Designing an antibody against Roundabout 1

The target, Roundabout 1 from Desmophyllum pertusum: MAVPPQFTETLDRVIKVTYNSVASISCRVFGFPAPTIVWSRGLVSLPQGRTTITNGTLNISNFSPQDSGTYQCKATNKLGYVRALTTLIYAKPGKNQ

The starting antibody Fv, heavy and light variable domains: VH: QVQLVQSGAEVKKPGSSVKVSCKASGGTLSYSDISWVRQAPGQGLEWMGWILFGYVPPNYAQKFQGRVIITADESSNTAYMELNSLKSEDTAVYYCAKWSYLYTDKYGQDEIPVLDIWGQGTMVTVSS VL: DIVLTQTPLSLPVSLGDQASISCRSSQSLEDSDGDSYLHWYLQKPGQSPKLLIYKVSNRFSGVPDRFSGSGSGTDFTLKISRVEAEDLGVYFCSQAEFPEHVTFGAGTKLELK

Predicted starting complex, target first:
């Protein structure tokens, strides 16, 4: 039985990422057929050479201030789609890391 | 509900700068995003830029790049827009507006950014 | 860059008339799923703009059902089935898929004949 895409976890609207760390943001979706998950970034490309996407999880290595901004996860199958926005904020590492 | 209150009207000479404040009450602007939008007399709306409270560099419309500085002060719950090198064509009402993220269904399956809450506007007149 | 062209720029009406306002985009606003992030705002005289309709056809909270939006691709329409005095003002279409880039149309002034 086909099922349209549905988020199984809420994607936070704003996510803080420590400077020079790996940003790891998961887009958790259920659907049948299994939805195709696409990450994109507003007006610019995803950070070239530093981005991997595995099982709906966006990973950006060596996160820097230029990587801050609004990202989109869109999950689609033949029955429809779901879309979430998240804004990544760069922050310097805390004192007690 | 959040309300945005802007600083009062200003009269400026060409070549000077203006800094307009936008203070929130009834809620915090922490991790909220704000845009500045201006409107020349008898004209339409012109988007100037965007800032997210909490350390994201602001994003500016190309037309204003190099002349506009948008900042946010979390401790005073206030956003600011500074426009430098003023010209007579910068005479306008300047609005701050807060983004809201709406949905087309009740389960939040498609997030839609809109400018929901607007300040009252600040008239800036540039004349020699 | 996306340019939004509104027609007419001025729309004189009598109270009770049906009104129709057009917004045309310089390029298709459809995403891969056929949806367009095209919104409508109303600015009443002496007031700040207020959201009226979002994502083409969804009325914002408190907006009367005499307002409706439609369209796809490059062509979008706002209709008012029966104009009331409180509807007078300037209507703006706007494109905003992401908050970092926003476009407004030039506006359509709805005014009494």
């Amino acid at each position: 039985m086909a099922v349209p895409p549905q988020f199984t976890e809420t994607l936070d609207r704003v996510i803080k990422v420590t400077y020079n760390s790996v940003a790891s943001i998961s887009c958790r979706v259920f659907g049948f057929p299994a939805p195709t998950i696409v990450w994109s970034r507003g007006l610019v490309s995803l950070p070239q050479g530093r981005t991997t996407i595995t099982n709906g999880t966006l990973n950006i290595s060596n996160f820097s201030p230029q990587d801050s901004g609004t990202y989109q996860c869109k999950a689609t199958n033949k029955l429809g789609y779901v879309r979430a926005l998240t804004t990544l904020i760069y922050a310097k590492p805390g004192k007690n890391q | 509900q959040v309300q945005l209150v802007q600083s009062g009207a200003e009269v400026k000479k060409p070549g000077s700068s203006v800094k307009v404040s936008c203070k929130a009450s009834g809620g915090t602007l922490s991790y909220s995003d704000i845009s500045w939008v201006r409107q020349a007399p008898g004209q339409g709306l012109e988007w100037m830029g965007w800032i997210l409270f909490g350390y994201v560099p602001p994003n500016y419309a190309q037309k204003f790049q190099g002349r506009v500085i948008i900042t946010a002060d979390e401790s005073s719950n206030t956003a600011y827009m500074e426009l430098n090198s003023l010209k007579s064509e910068d005479t306008a009402v300047y609005y701050c507006a807060k983004w809201s993220y709406l949905y087309t269904d009740k389960y939040g399956q498609d997030e839609i950014p809109v400018l929901d809450i607007w300040g009252q506007g600040t008239m800036v007149t540039v004349s020699s | 860059d996306i340019v939004l062209t509104q027609t007419p720029l001025s729309l004189p009406v009598s109270l009770g008339d049906q009104a129709s306002i057009s917004c045309r985009s310089s390029q298709s606003l459809e995403d891969s799923d056929g949806d367009s992030y095209l919104h409508w705002y109303l600015q009443k005289p002496g007031q700040s703009p207020k959201l009226l309709i979002y994502k083409v056809s969804n009325r914002f909270s408190g907006v009367p059902d005499r307002f409706s939006g439609s369209g796809s691709g490059t062509d979008f329409t706002l209709k008012i089935s029966r104009v009331e005095a409180e509807d007078l003002g300037v209507y703006f279409c706007s494109q905003a898929e992401f908050p970092e880039h926003v476009t407004f149309g030039a506006g359509t002034k709805l005014e009494l004949k």

The site is mostly strand surface, with charged Arg13, Lys74 and Arg83 alongside Thr70, Tyr81, Val82, Leu85 and a loop's Phe7. Antibody residues are marked heavy or light; unmarked ones are the target's. Numbering is sequential along each chain. All structures and binding effects here are computed, not measured.

1. Problem: Heavy Tyr101 in CDR-H3 hydrogen-bonds to Arg13 and lies against Leu85, while light Tyr37 in CDR-L1 bonds to and rests on Arg83. What does heavy Tyr101Glu/light Tyr37Val do? Solution: Predicted affinity is lower. Neither new residue keeps steady contact, and the antibody shifts. The rings probably offer the arginines a surface that these smaller side chains cannot.

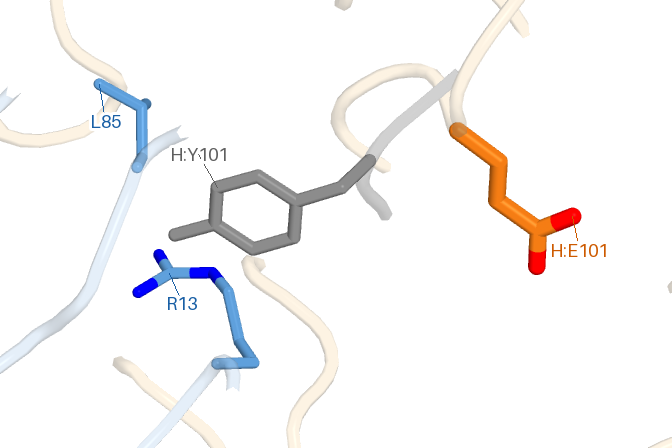
Heavy Tyr101Glu near Arg13 and Leu85, with the old side chain gray, the new orange and the target blue. In every panel, a dashed line is a polar contact in that particular model; the text follows the consensus of the predictions, so the two can differ.

2. Problem: Light Tyr37 meets Arg83, and light Glu100 in CDR-L3 hydrogen-bonds to Thr70's backbone and side chain. How does light Tyr37Trp/Glu100Asn fare? Solution: It is expected to hurt greatly. Tryptophan covers Arg83 without hydrogen-bonding, and asparagine, perhaps too short, loses Thr70. Either loss could matter.

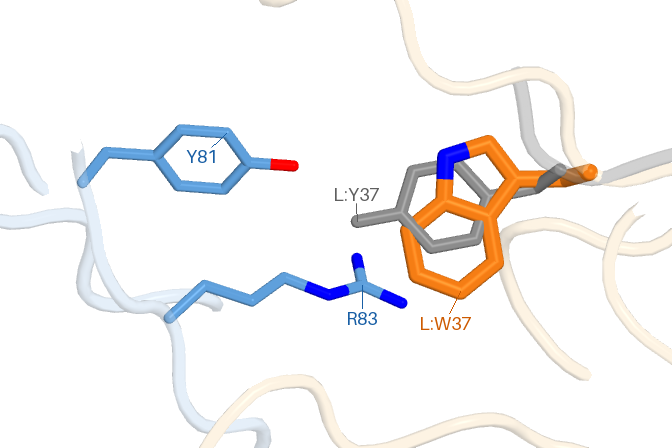
Light Tyr37Trp beside Tyr81 and Arg83.

3. Problem: In CDR-L3, light Glu97 bonds to Arg83 through its backbone, and light Pro99 rests on Thr70. What follows from light Glu97Lys/Pro99Tyr? Solution: Predicted affinity is far lower. No reliable binding arrangement emerges, so contacts cannot explain it. Positive charge near Arg83 and loss of proline's rigidity are both possible causes.

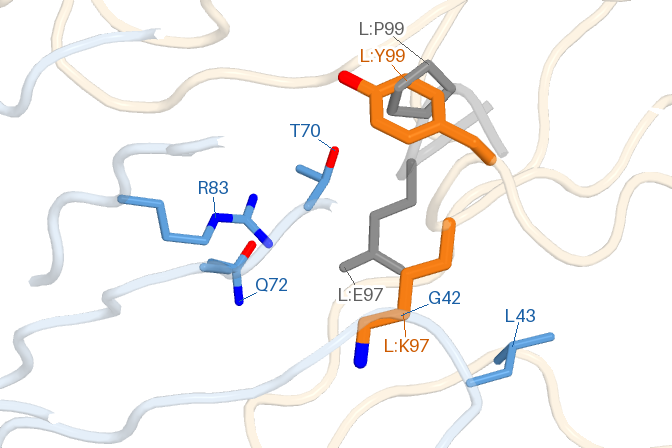
Light Glu97Lys/Pro99Tyr near Thr70, Gln72 and Arg83.

4. Problem: Heavy Gln109 in CDR-H3 touches Phe7 and Val82 and bonds to the backbones of Phe7 and Arg83. Light Asp31 in CDR-L1 forms a salt bridge with Lys74. What about heavy Gln109Glu/light Asp31Trp? Solution: The pair is expected to hurt. Glutamate, lacking a side-chain donor, loses the Phe7 bond and also leaves Val82; tryptophan only grazes Lys74. Each side chain seems less suited to its neighbours.

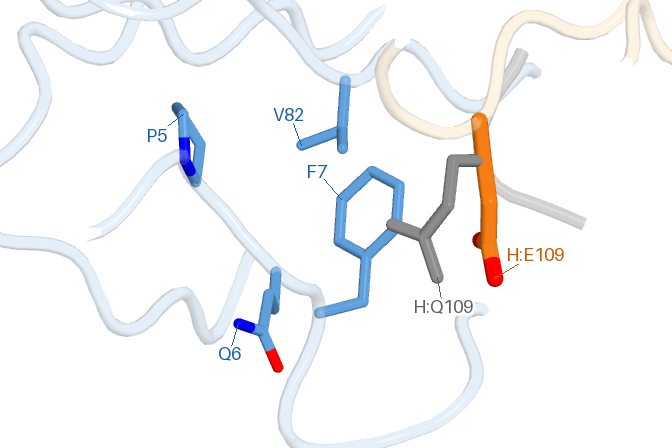
Heavy Gln109Glu beside Phe7 and Val82.

5. Problem: Heavy Gln109 sits against Phe7 and Val82, while light Asp33 in CDR-L1 pairs with Lys74 and touches Tyr81. What does heavy Gln109Tyr/light Asp33Asn bring? Solution: Predicted affinity is higher, and this becomes the working design. Tyrosine gives up the Phe7 hydrogen bond but keeps the packing and the Arg83 backbone bond. Asparagine hydrogen-bonds to Lys74. A ring plausibly suits this nonpolar patch, though either replacement could be responsible.

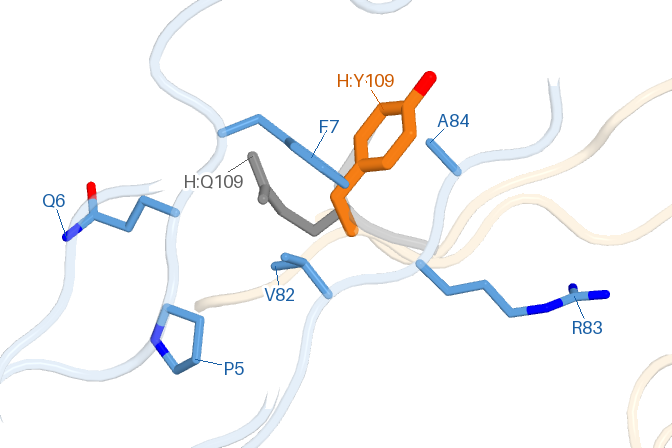
Heavy Gln109Tyr beside Phe7, Val82 and Arg83.

6. Problem: Heavy Pro58 in CDR-H2 has no lasting contact, and light Phe98 in CDR-L3 spans Gly42, Thr70, Gln72 and Leu85. How does heavy Pro58Ala/light Phe98Ile compare? Solution: Predicted affinity is about unchanged, so the working design stays. Alanine makes no contact, isoleucine meets Arg41 and Thr70, and light Glu97 gains a bond to Gln72, possibly offsetting the lost ring.

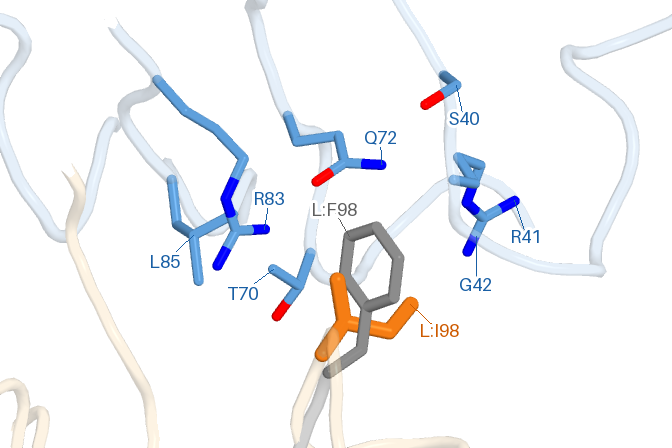
Light Phe98Ile among Arg41, Gly42, Thr70, Gln72 and Leu85.

7. Problem: Light Glu100 holds Thr70, and its neighbour light His101 touches Leu43. What happens with light Glu100Lys/His101Leu? Solution: Predicted affinity is much lower. Both positions lose their partners, and some heavy-chain contacts go too. Lysine cannot accept hydrogen bonds as glutamate does, a likely cost at Thr70.

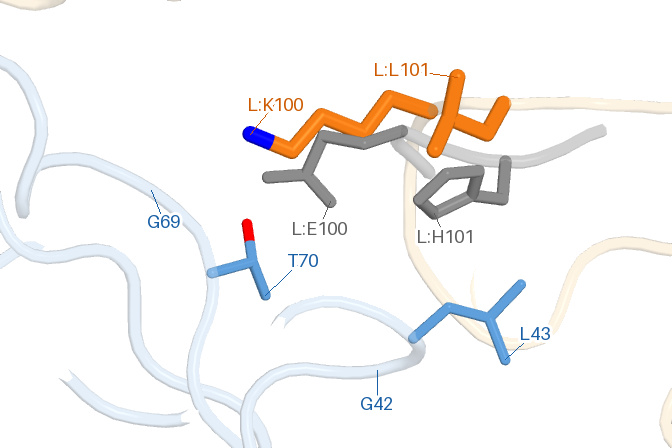
Light Glu100Lys/His101Leu near Leu43 and Thr70.

8. Problem: Heavy Tyr109 covers Phe7 and Val82, and light Phe98 lies between Gly42 and Leu85. What comes of heavy Tyr109Trp/light Phe98Gly? Solution: This variant is expected to hurt badly. Tryptophan keeps its partners and adds Ala84, whereas glycine holds nothing. The emptied space is the likelier cause, leaving tryptophan's own effect unknown.

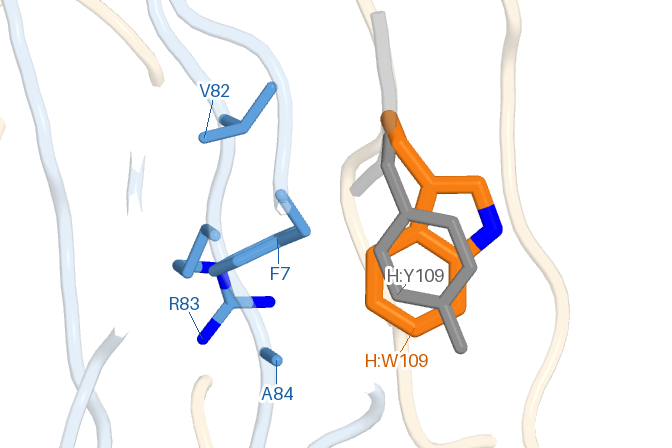
Heavy Tyr109Trp beside Phe7, Val82 and Ala84.

9. Problem: Heavy Tyr109 contacts Phe7 and Val82, and light Asn33 bonds to Lys74. Where does heavy Tyr109Asn/light Asn33Asp lead? Solution: To lower predicted affinity. The Lys74 salt bridge returns, but heavy Asn109 misses Phe7, and heavy Asp110 loses its bond to Tyr81. Covering Phe7 may be worth more than that extra charge pair.

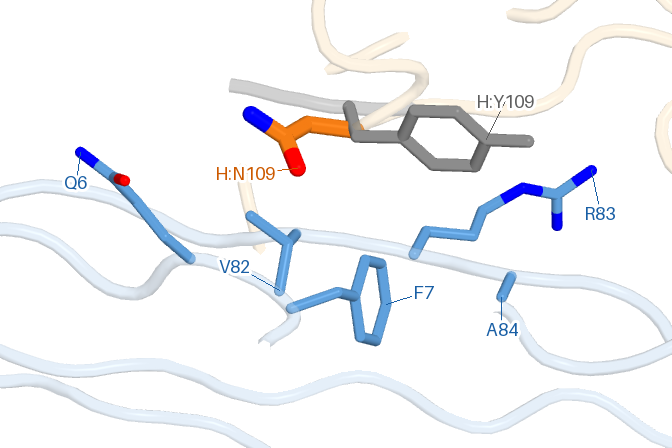
Heavy Tyr109Asn beside Phe7 and Val82.

10. Problem: In CDR-H1, heavy Tyr31 lies on Val14, Lys16 and Ile89 and hydrogen-bonds to Lys16; heavy Asp33 pairs with Arg13. What is the effect of heavy Tyr31Phe/Asp33Gly? Solution: Predicted affinity hardly moves, and neither replacement is kept. Phenylalanine preserves the packing without the hydrogen bond. Glycine releases Arg13, but heavy Glu111 takes up the salt bridge, perhaps compensating.

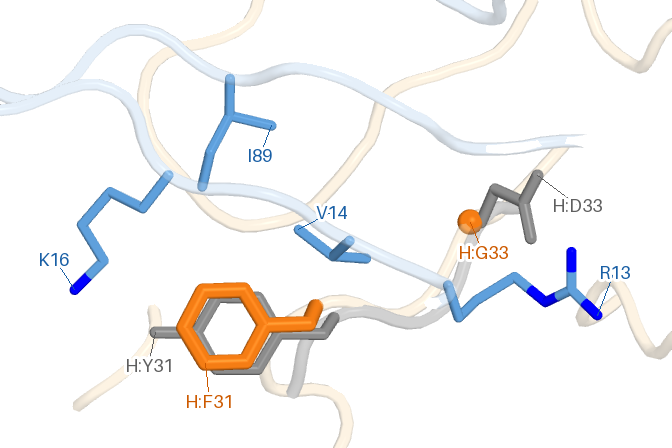
Heavy Tyr31Phe/Asp33Gly near Arg13, Val14, Lys16 and Ile89.

11. Problem: Heavy Pro57 in CDR-H2 just brushes Pro65 and Ser68, and heavy Tyr103 in CDR-H3 has no steady partner. What does heavy Pro57Leu/Tyr103Ile change? Solution: The pair is expected to help, and both enter the working design. Leucine settles against Pro65, plausibly through its longer nonpolar reach. Isoleucine makes no steady contact, though an indirect contribution remains possible.

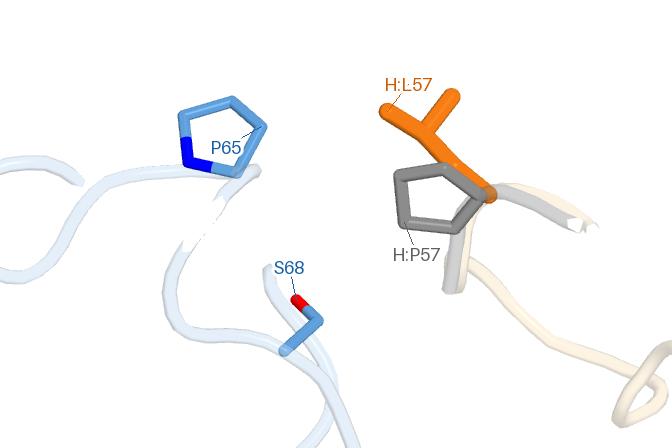
Heavy Pro57Leu beside Pro65 and Ser68.

12. Problem: Light Glu97 bonds through its backbone to Arg83, and light Phe98 reaches Gln72 and Leu85. How does light Glu97Asp/Phe98Ile do? Solution: Predicted affinity is lower. The backbone bond survives, but isoleucine, touching Arg41, Gly42 and Thr70, misses Gln72 and Leu85. Aspartate may be too short to compensate at Gln72, as glutamate seemed to in variant 6.

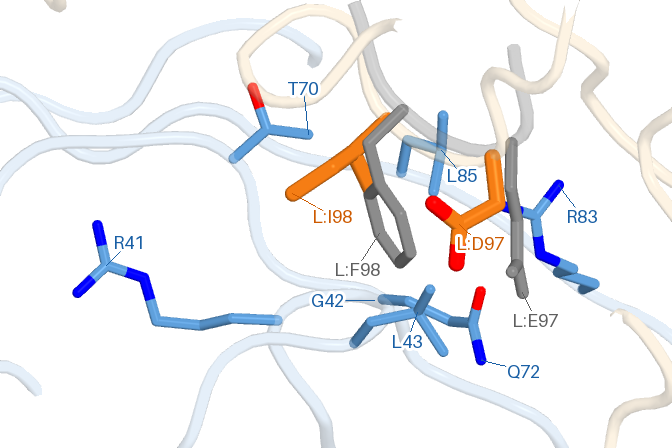
Light Glu97Asp/Phe98Ile near Gly42, Thr70, Gln72 and Arg83.

13. Problem: Heavy Trp50 in CDR-H2 rests on Thr87, and light Phe98 covers the patch around Thr70. What results from heavy Trp50Tyr/light Phe98Ser? Solution: Predicted affinity ends up far lower. Tyrosine only skims Thr70 and Thr87, and serine scarcely reaches Thr70. As with glycine, lost bulk at light 98 is a likely cause, although both side chains shrink here.

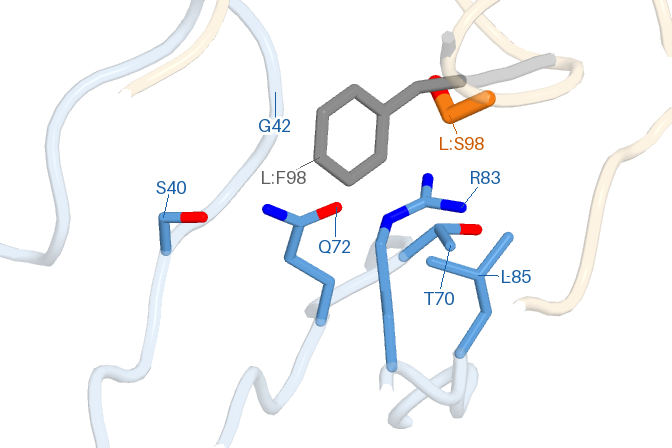
Light Phe98Ser near Gly42, Thr70, Gln72 and Leu85.

14. Problem: Heavy Asp33 now only brushes Arg13. Heavy Tyr55 in CDR-H2 touches Tyr90 and Lys92 and pairs backbones with Tyr90. What about heavy Asp33Asn/Tyr55Leu? Solution: Predicted affinity is similar, and the working design stands. Asparagine has no steady contact, leucine trades its partners for Ile89, and heavy Glu111 again pairs with Arg13. These exchanges may balance.

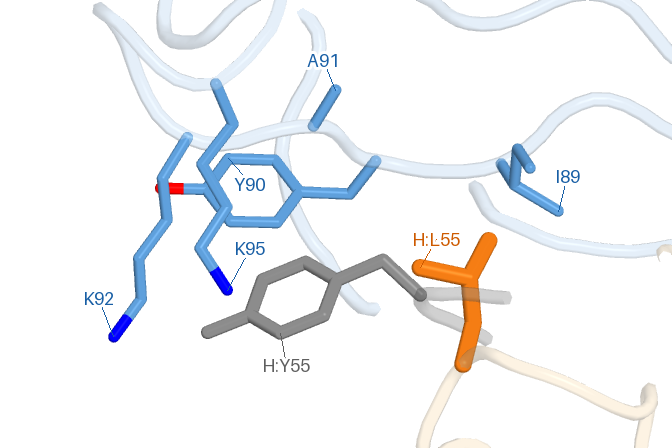
Heavy Tyr55Leu near Ile89, Tyr90 and Lys92.

15. Problem: Light Asp35 in CDR-L1 touches and hydrogen-bonds to Tyr81, and light Glu97's backbone bonds to Arg83. How does light Asp35Asn/Glu97Asp compare? Solution: It is expected to make little difference and is not kept. Both bonds persist, probably because an amide can also bond to tyrosine and a backbone bond needs no particular side chain.

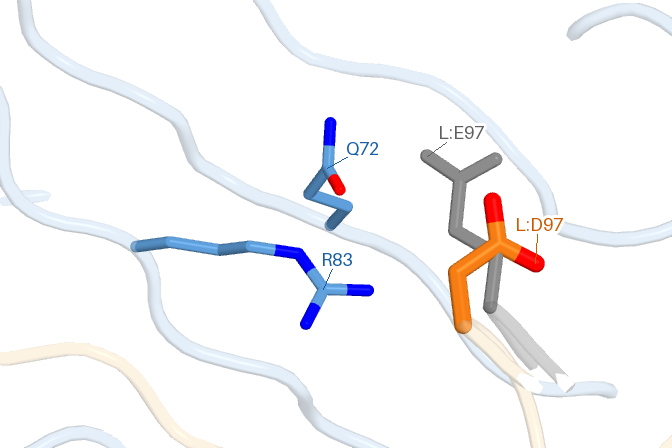
Light Glu97Asp beside Gln72 and Arg83.

The best design is variant 11, carrying heavy Pro57Leu/Tyr103Ile/Gln109Tyr and light Asp33Asn. Its predicted affinity is far higher than the start's, and its interface is modelled with confidence.

Its sequence: VH: QVQLVQSGAEVKKPGSSVKVSCKASGGTLSYSDISWVRQAPGQGLEWMGWILFGYVLPNYAQKFQGRVIITADESSNTAYMELNSLKSEDTAVYYCAKWSYLITDKYGYDEIPVLDIWGQGTMVTVSS VL: DIVLTQTPLSLPVSLGDQASISCRSSQSLEDSNGDSYLHWYLQKPGQSPKLLIYKVSNRFSGVPDRFSGSGSGTDFTLKISRVEAEDLGVYFCSQAEFPEHVTFGAGTKLELK

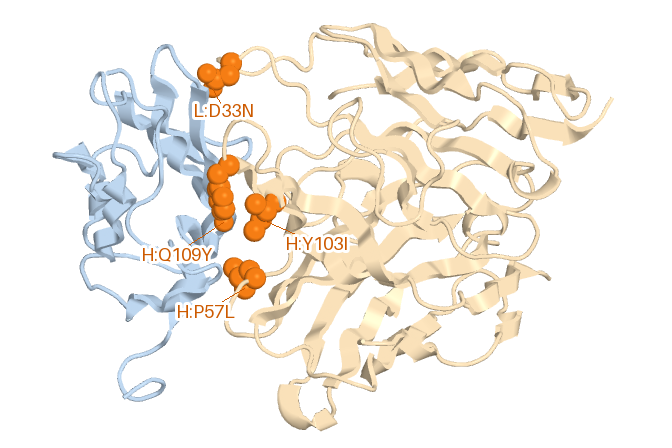
The whole final complex, target pale blue and antibody pale orange, with side chains that differ from the start as orange spheres.

What does this target want? Replacements came in pairs, so individual preferences are inferences. The predictions favor tyrosine at heavy 109 over Phe7 and Val82, leucine at heavy 57 against Pro65, and a bulky hydrophobe, preferably phenylalanine, at light 98. They favor keeping tyrosines at heavy 101 and light 37 against the arginines, glutamate at light 100 for Thr70, and aspartate at light 31 for Lys74, while a neutral amide serves at light 33 or 35. Heavy Asp110 and Glu111, never replaced, hold Arg83 by a salt bridge and backbone bonds respectively. Heavy 31, 33 and 55 appear more tolerant. The predictions argue against tiny residues at light 98, lysine at light 97 or 100, and glutamate or asparagine at heavy 109.